The target was the Staphylococcus HTH domain protein that binds the mecA promoter region.

Target sequence: MDRQSFTDLIQTKFKMVRIEAGYTQDTMAQTIGLSKKTLVQIEKERVLPNWTTCISICALFRDSEVLNSTFGCDPLEIVSNNFKKSLCISKPCTNK

Starting nanobody, numbered sequentially along the chain: EVQLVESGGGLVQPGGSLRLSCAASGSISGIKFQAWYRQAPGKGRELVAGIQNDGEEAYADSVKGRFTISRDNAKNTLYLQMNSLRPEDTAVYYCAFHQRSYNYIRYRIYWGQGTLVTVSS

Modelled complex:
Amino acid sequence: MDRQSFTDLIQTKFKMVRIEAGYTQDTMAQTIGLSKKTLVQIEKERVLPNWTTCISICALFRDSEVLNSTFGCDPLEIVSNNFKKSLCISKPCTNK
Amino acid sequence: EVQLVESGGGLVQPGGSLRLSCAASGSISGIKFQAWYRQAPGKGRELVAGIQNDGEEAYADSVKGRFTISRDNAKNTLYLQMNSLRPEDTAVYYCAFHQRSYNYIRYRIYWGQGTLVTVSS
């Protein structure tokens, strides 16, 4: 999965992940280090989350049913595989 | 502990409607999120609709405008109203309640047994 596709998926699932976790927009913004204004814009799909925000979602909400079913694997494996590709090491979520 | 029992599934023609119910028994203390998931044959399970304690709702894009989640807190019952059904909505639908007890990052999910919805002509 390339970085743009990953970012797009995080945006489209962003609100669902928050609601799944039982968070208000204020609490979510504080948790992941965003302003509430930026969070609202991401949820309205007017702004793409930046890379560090995407990583934070995957790390903090690793157990999210929404993220796990969206990626078909551990969210941190998606992040890790991007780093491995950058280092010419490519092993995506293929292990049984 | 929470026990969940789904009902309301069945065979329906395209364009038809069904209403799923999920009756919860036991203590709902710590439940932060109540949701419907579905799993089609040969597919992974996906979130269809969810509602959190403050009443905010979320829907999968594939069902927006057609499905409505609701709940009756007095009866501890979660509902899914499914309108304008399509063959691709055919799946086993599962009710799930997410409990957050003492580990914020982790939560326990109580699942129902599932109820089959088949949409075909």
């Amino acid at each position: 999965m390339d970085r743009q596709s990953f970012t797009d998926l995080i945006q489209t699932k962003f609100k669902m992940v928050r609601i799944e976790a039982g968070y208000t927009q204020d609490t979510m913004a504080q948790t992941i280090g965003l302003s509430k204004k930026t969070l609202v814009q991401i949820e309205k799909e007017r702004v793409l989350p930046n890379w560090t925000t995407c990583i934070s979602i995957c790390a903090l909400f690793r157990d999210s049913e929404v993220l796990n079913s969206t990626f078909g694997c551990d969210p941190l494996e998606i992040v890790s595989n991007n780093f491995k590709k950058s280092l010419c090491i490519s092993k995506p979520c293929t292990n049984k | 502990e929470v026990q969940l029992v789904e009902s309301g599934g069945g065979l329906v023609q395209p364009g038809g409607s069904l209403r799923l119910s999920c009756a919860a028994s036991g203590s709902i203390s710590g439940i932060k999120f109540q949701a419907w998931y579905r799993q089609a044959p040969g597919k992974g399970r996906e979130l269809v609709a969810g509602i959190q304690n403050d009443g905010e709702e979320a829907y999968a894009d594939s069902v927006k405008g057609r499905f409505t989640i609701s709940r009756d807190n007095a009866k501890n019952t979660l509902y899914l109203q499914m309108n304008s059904l399509r063959p691709e909505d055919t799946a086993v639908y599962y009710c799930a309640f997410h409990q957050r007890s003492y580990n914020y990052i982790r939560y326990r999910i109580y699942w129902g047994q599932g109820t089959l919805v088949t949409v075909s002509s």

All structures and effects described here were computed, and none was confirmed by experiment.

## Round 1: E57->T and I105->F

With the starting design as the baseline, E57->T and I105->F raised predicted affinity. In CDR3, I105 had only grazed target L60, whereas the larger F105 packed against target T31, L60 and F61. CDR2 position 57 stayed at the margin of target K15 and I19. Added nonpolar contact may have helped, but neither swap was tested alone. The pair became the parent, the best design so far.

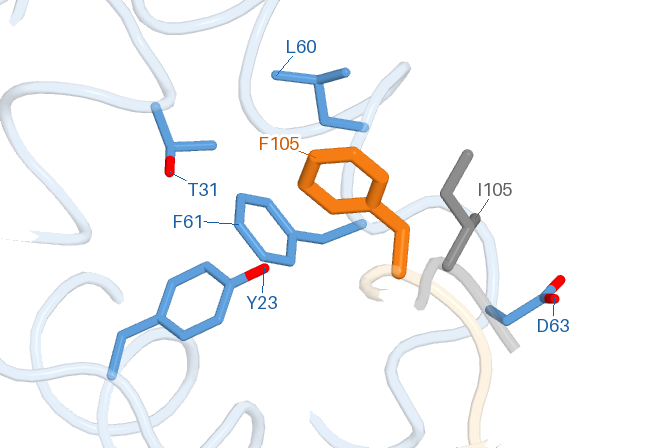
I105->F near target Y23, T31, L60 and F61, with the old side chain gray, the new one orange and target residues blue. In every panel, a dashed line is a polar contact in that particular model; the text follows the consensus of the predictions, so the two can differ.

## Round 2: F33->S

F33->S was a probable improvement. The CDR1 phenylalanine had rested on target I19 and E20, and serine instead hydrogen-bonded to their backbone. Binder Y37 gained a hydrogen bond to target E20, though binder F105 lost target F61. A small polar side chain apparently suited this stretch of backbone better than a ring. The swap was kept.

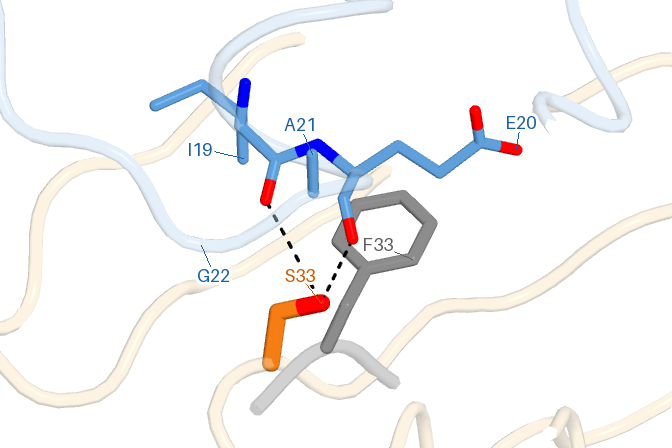
F33->S beside target I19, E20, A21 and G22.

## Round 3: D54->S and Y107->K

When introduced together, D54->S and Y107->K impaired predicted binding. CDR2 position 54 lost a faint contact with target T24. In CDR3, Y107 had packed on target D63, which lysine scarcely reached despite its opposite charge. Binder R100 and F105 also lost contact with target Y23 and L60, respectively, suggesting a wider disturbance of the loop. The parent stayed.

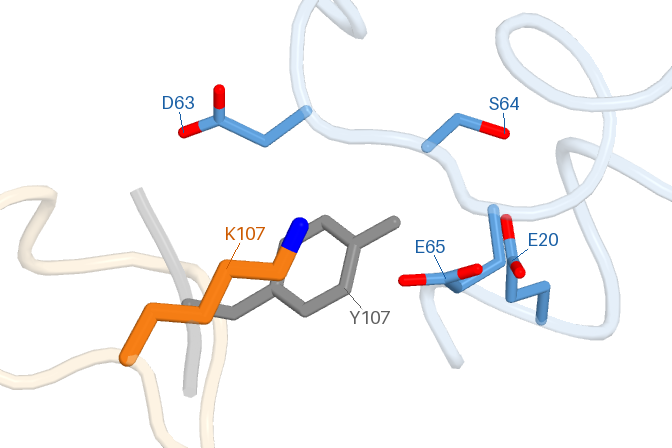
Y107->K near target E20, D63, S64 and E65.

## Round 4: Q52->L and A58->V

The predicted effect of Q52->L and A58->V, both in CDR2, was stronger binding. Glutamine had hydrogen-bonded to the backbone of target Y23; leucine packed on that residue instead, retaining target I19 and G22. Valine met the same target K15, M16 and I19 as alanine, with more nonpolar bulk. Binder R100 and Y107 also gained hydrogen bonds. Fuller hydrophobic packing plausibly contributed, and both swaps were carried forward.

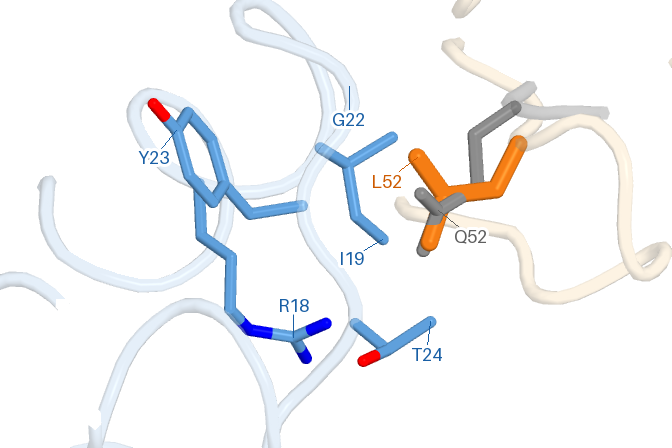
Q52->L among target R18, I19, G22, Y23 and T24.

## Round 5: S29->T and Y107->L

In the variant with S29->T and Y107->L, the modelled interaction was strengthened. CDR1 position 29 made no lasting target contact either way. Y107 had touched target E20, A21, D63 and S64, whereas leucine retained only packing on E20. Binder H98 gained a hydrogen bond to that residue's backbone, but contacts lost elsewhere left the improvement poorly explained. This variant became the parent.

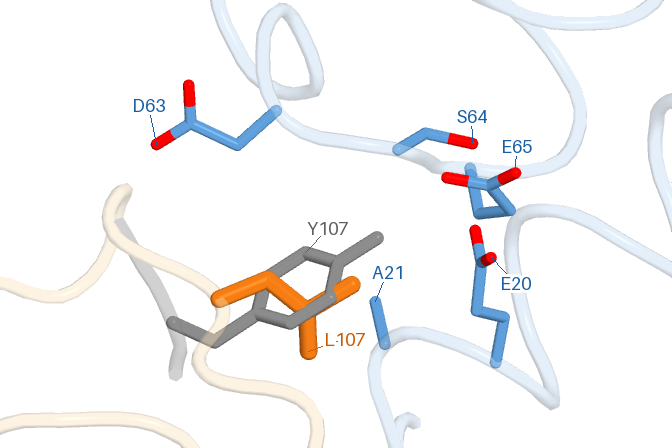
Y107->L near target E20, A21, D63, S64 and E65.

## Round 6: S33->K and R100->Y

The variant with S33->K and R100->Y was predicted to bind far worse. In the parent, S33 hydrogen-bonded to the backbone of target I19 and E20, while R100 in CDR3 bonded to the backbone of target A21 and packed on A21 and Y23. The variant could not be placed reliably on the target. Crowding by the long lysine was one possible cause, but the tyrosine could not be excluded. Both were discarded.

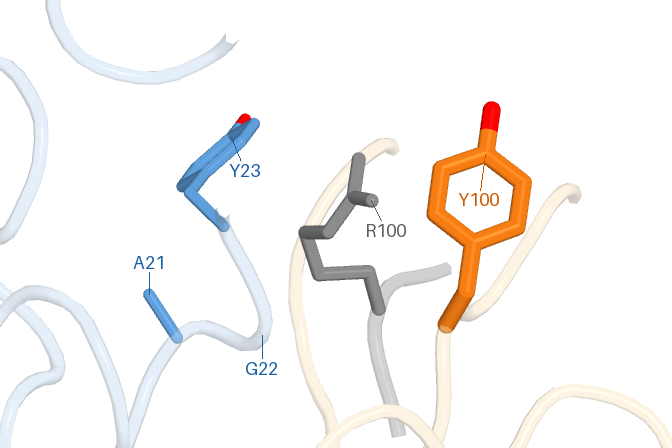
R100->Y near target A21, G22 and Y23, with the variant laid onto the parent's pose.

## Round 7: Y104->M and I109->K

Relative to the parent, the CDR3 swaps Y104->M and I109->K left predicted affinity near baseline. Methionine gave up a glancing contact with target Y23. Where isoleucine had brushed target E20 and E65, lysine formed a salt bridge with E65 and a hydrogen bond to the backbone of target D63. Such bonds may only repay the cost of displacing water. Neither swap was kept.

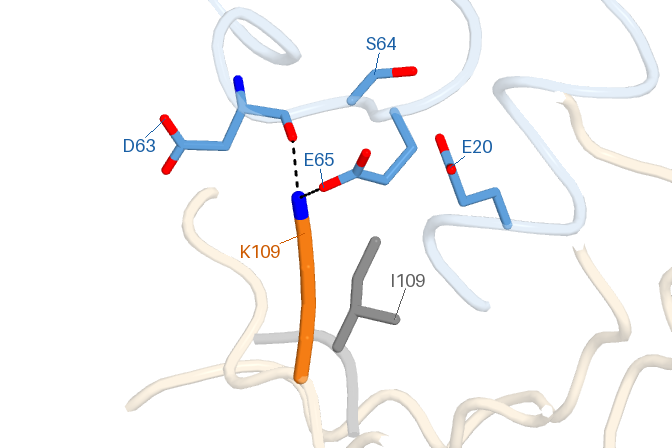
I109->K near target E20, D63, S64 and E65.

## Round 8: S33->T and I51->A

S33->T with I51->A was a probable impairment. Threonine hydrogen-bonded to the backbone of target I19 and G22 rather than I19 and E20, and binder L107 shifted from target E20 to A21. CDR2 position 51 remained marginal to target I19. The extra methyl at 33 may have altered the fit, or shrinking I51 may have loosened the binder itself. The parent stayed.

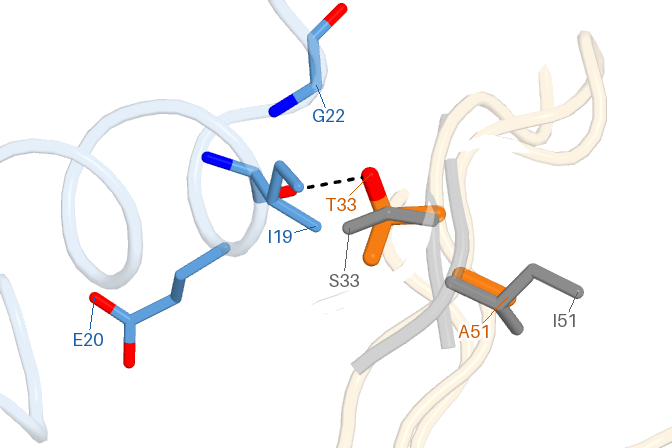
S33->T and I51->A near target I19, E20 and G22.

## Round 9: R100->A

When introduced alone, R100->A had little effect on predicted binding. Arginine's hydrogen bond to the backbone of target A21 and its packing on A21 and Y23 gave way to a light touch on A21. Those contacts apparently contributed little overall, so their loss alone was unlikely to explain round 6. The parent retained R100.

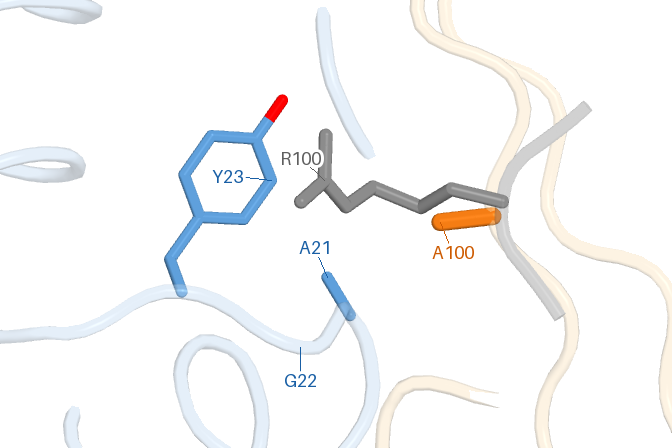
R100->A beside target A21, G22 and Y23.

## Round 10: S33->N and F105->G

The predicted effect of S33->N and F105->G was weaker binding. Asparagine kept the hydrogen bond to the backbone of target E20 but lost the one to I19. Glycine, having no side chain, gave up the packing on target L60. Binder H98 and L107 also lost contacts with target E20. Either swap could have loosened the interface, and both were dropped.

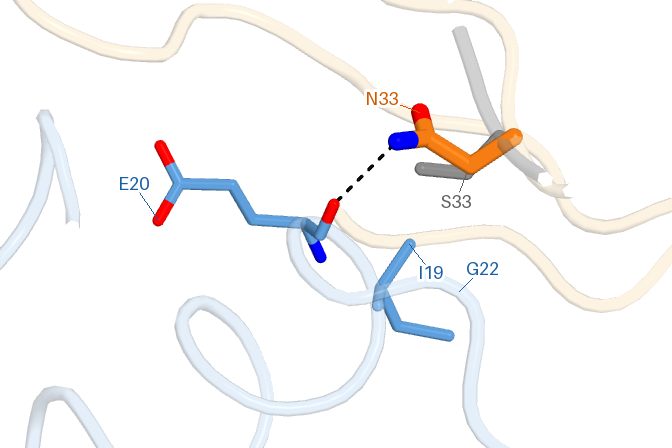
S33->N beside target I19, E20 and G22.

## Round 11: L52->A and E56->V

In the variant with L52->A and E56->V, the computed interaction was weakened. Leucine had covered target G22 and Y23, and glutamate had formed salt bridges with target K15 and R18. Both CDR2 replacements packed only on target I19. Removing the charge near acidic target E43 apparently did not offset the lost packing and ion pairs. The parent stayed.

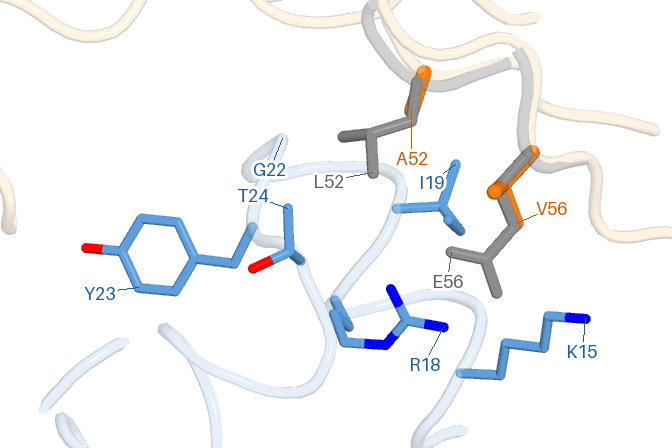
L52->A and E56->V near target K15, R18, I19, G22 and Y23.

## Round 12: Y104->N

The Y104->N variant was expected to bind about as well as the parent. Tyrosine had only skimmed target Y23, and asparagine made no persistent contact, suggesting that the ring mattered little. The swap was not adopted.

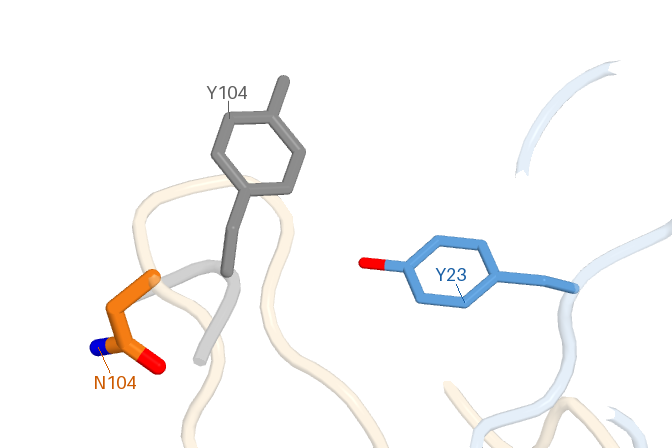
Y104->N near target Y23.

## Round 13: K32->L

Against the parent, K32->L kept predicted affinity near baseline. Both side chains at this CDR1 position packed on target G22, a contact that seemed to need no positive charge. K32 remained.

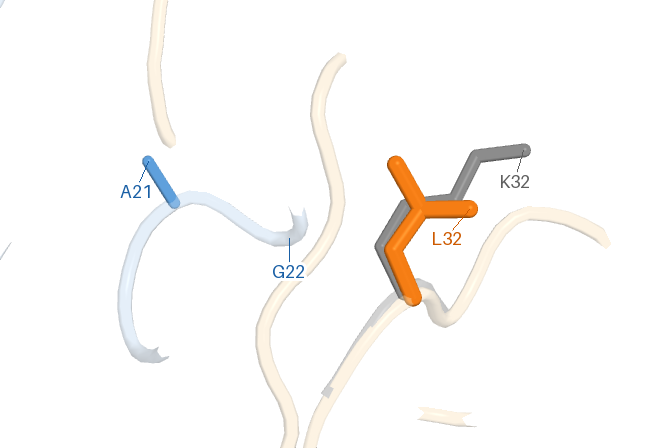
K32->L beside target A21 and G22.

## Round 14: V58->P and R106->T

V58->P with R106->T was a probable severe impairment. Proline still packed on target K15, M16 and I19, but threonine in CDR3 lost arginine's salt bridge with target D63. Binder S33, L52 and E56 also lost interactions with target E20, Y23 and K15, respectively. Proline, which constrains the backbone and lacks an amide hydrogen, may have distorted CDR2, although the missing salt bridge could also have mattered. Neither swap was kept.

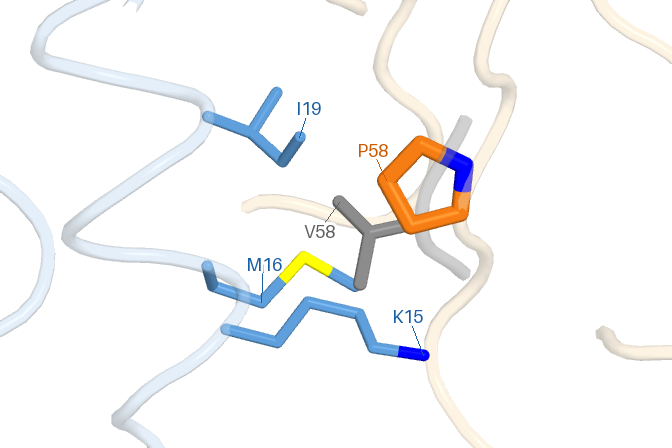
V58->P against target K15, M16 and I19.

## Round 15: V58->A and Y104->F

When introduced into the parent, V58->A and Y104->F impaired predicted binding. Alanine no longer reached target M16, and binder L52 lost its packing on target Y23. Phenylalanine grazed Y23 just as tyrosine had. Since position 104 had tolerated asparagine, the smaller side chain at 58 was the likelier cause. The parent stayed.

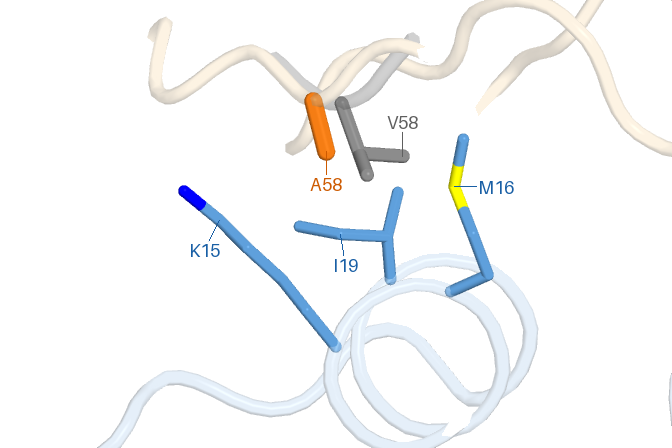
V58->A against target K15, M16 and I19.

## Round 16: V58->D and F105->Y

The expected effect of V58->D and F105->Y was weaker binding. Aspartate kept target K15 but lost M16 and I19, consistent with a charged group suiting nonpolar neighbors poorly. Tyrosine lost the contact with target L60, perhaps because of its hydroxyl, and binder L52 again left target Y23. The two effects could not be separated, and both swaps were dropped.

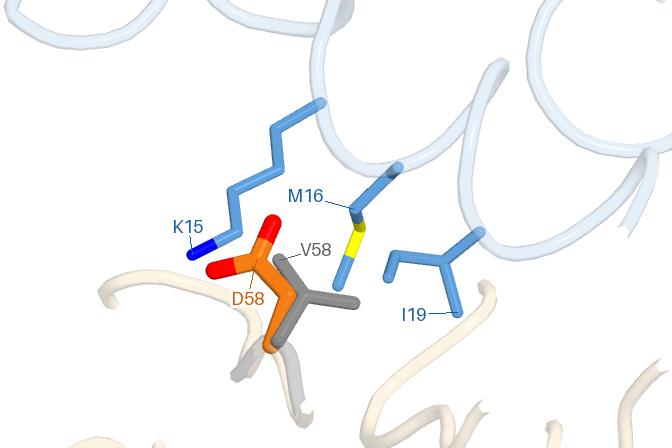
V58->D against target K15, M16 and I19.

## Round 17: Y104->Q and F105->I

In the variant with Y104->Q and F105->I, the modelled interaction was roughly preserved. Glutamine remained marginal to target Y23. Isoleucine packed on target Y23, L60 and F61, where phenylalanine had held only L60, and binder R45 gained a salt bridge with target E65. An aromatic ring at 105 thus seemed unnecessary in this setting. The parent stayed.

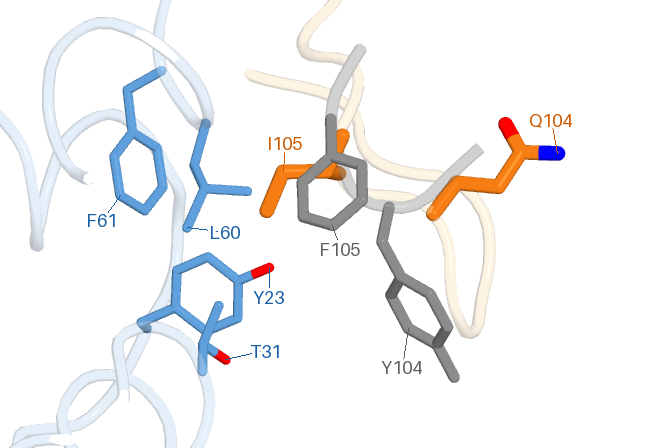
Y104->Q and F105->I near target Y23, T31, L60 and F61.

## What the predictions favored

The best design came from round 5 and carried S29->T, F33->S, Q52->L, E57->T, A58->V, I105->F and Y107->L. It had a confidently modelled interface and was predicted to bind far better than the start.

Its sequence: EVQLVESGGGLVQPGGSLRLSCAASGSITGIKSQAWYRQAPGKGRELVAGILNDGETVYADSVKGRFTISRDNAKNTLYLQMNSLRPEDTAVYYCAFHQRSYNYFRLRIYWGQGTLVTVSS

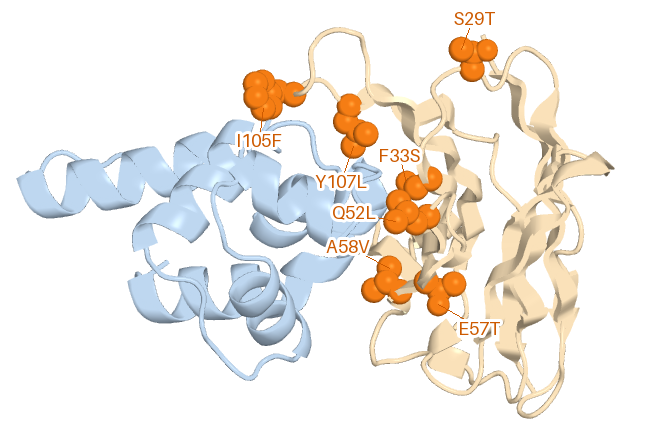
The whole final complex, with the target pale blue, the binder pale orange and side chains differing from the start as orange spheres.

The predictions favored a binder fitted closely to target residues 15 to 23, where a helix runs into a loop. Serine at binder position 33, hydrogen-bonding to the backbone of target I19 and E20, gave the only predicted gain isolated by a single swap. Evidence from paired swaps favored valine at 58 against target K15, M16 and I19, leucine at 52 over target G22 and Y23, leucine at 107 on target E20, and phenylalanine or isoleucine at 105 against target L60.

Complementary charges accompanied this packing, with binder E56 facing target K15 and R18 and binder R106 facing target D63, though neither was tested alone. Framework Y37, L47 and W111 covered target M16, E20, E65 and V66 but were never varied. Binder positions 32, 100 and 104 tolerated single swaps, and a variant with an added salt bridge at 109 brought no predicted gain.

The predictions argued against side chains larger than serine at 33 and, with the caution due to paired swaps, against alanine, proline or aspartate at 58, glycine or tyrosine at 105, lysine at 107, and removing the charges at 56 and 106.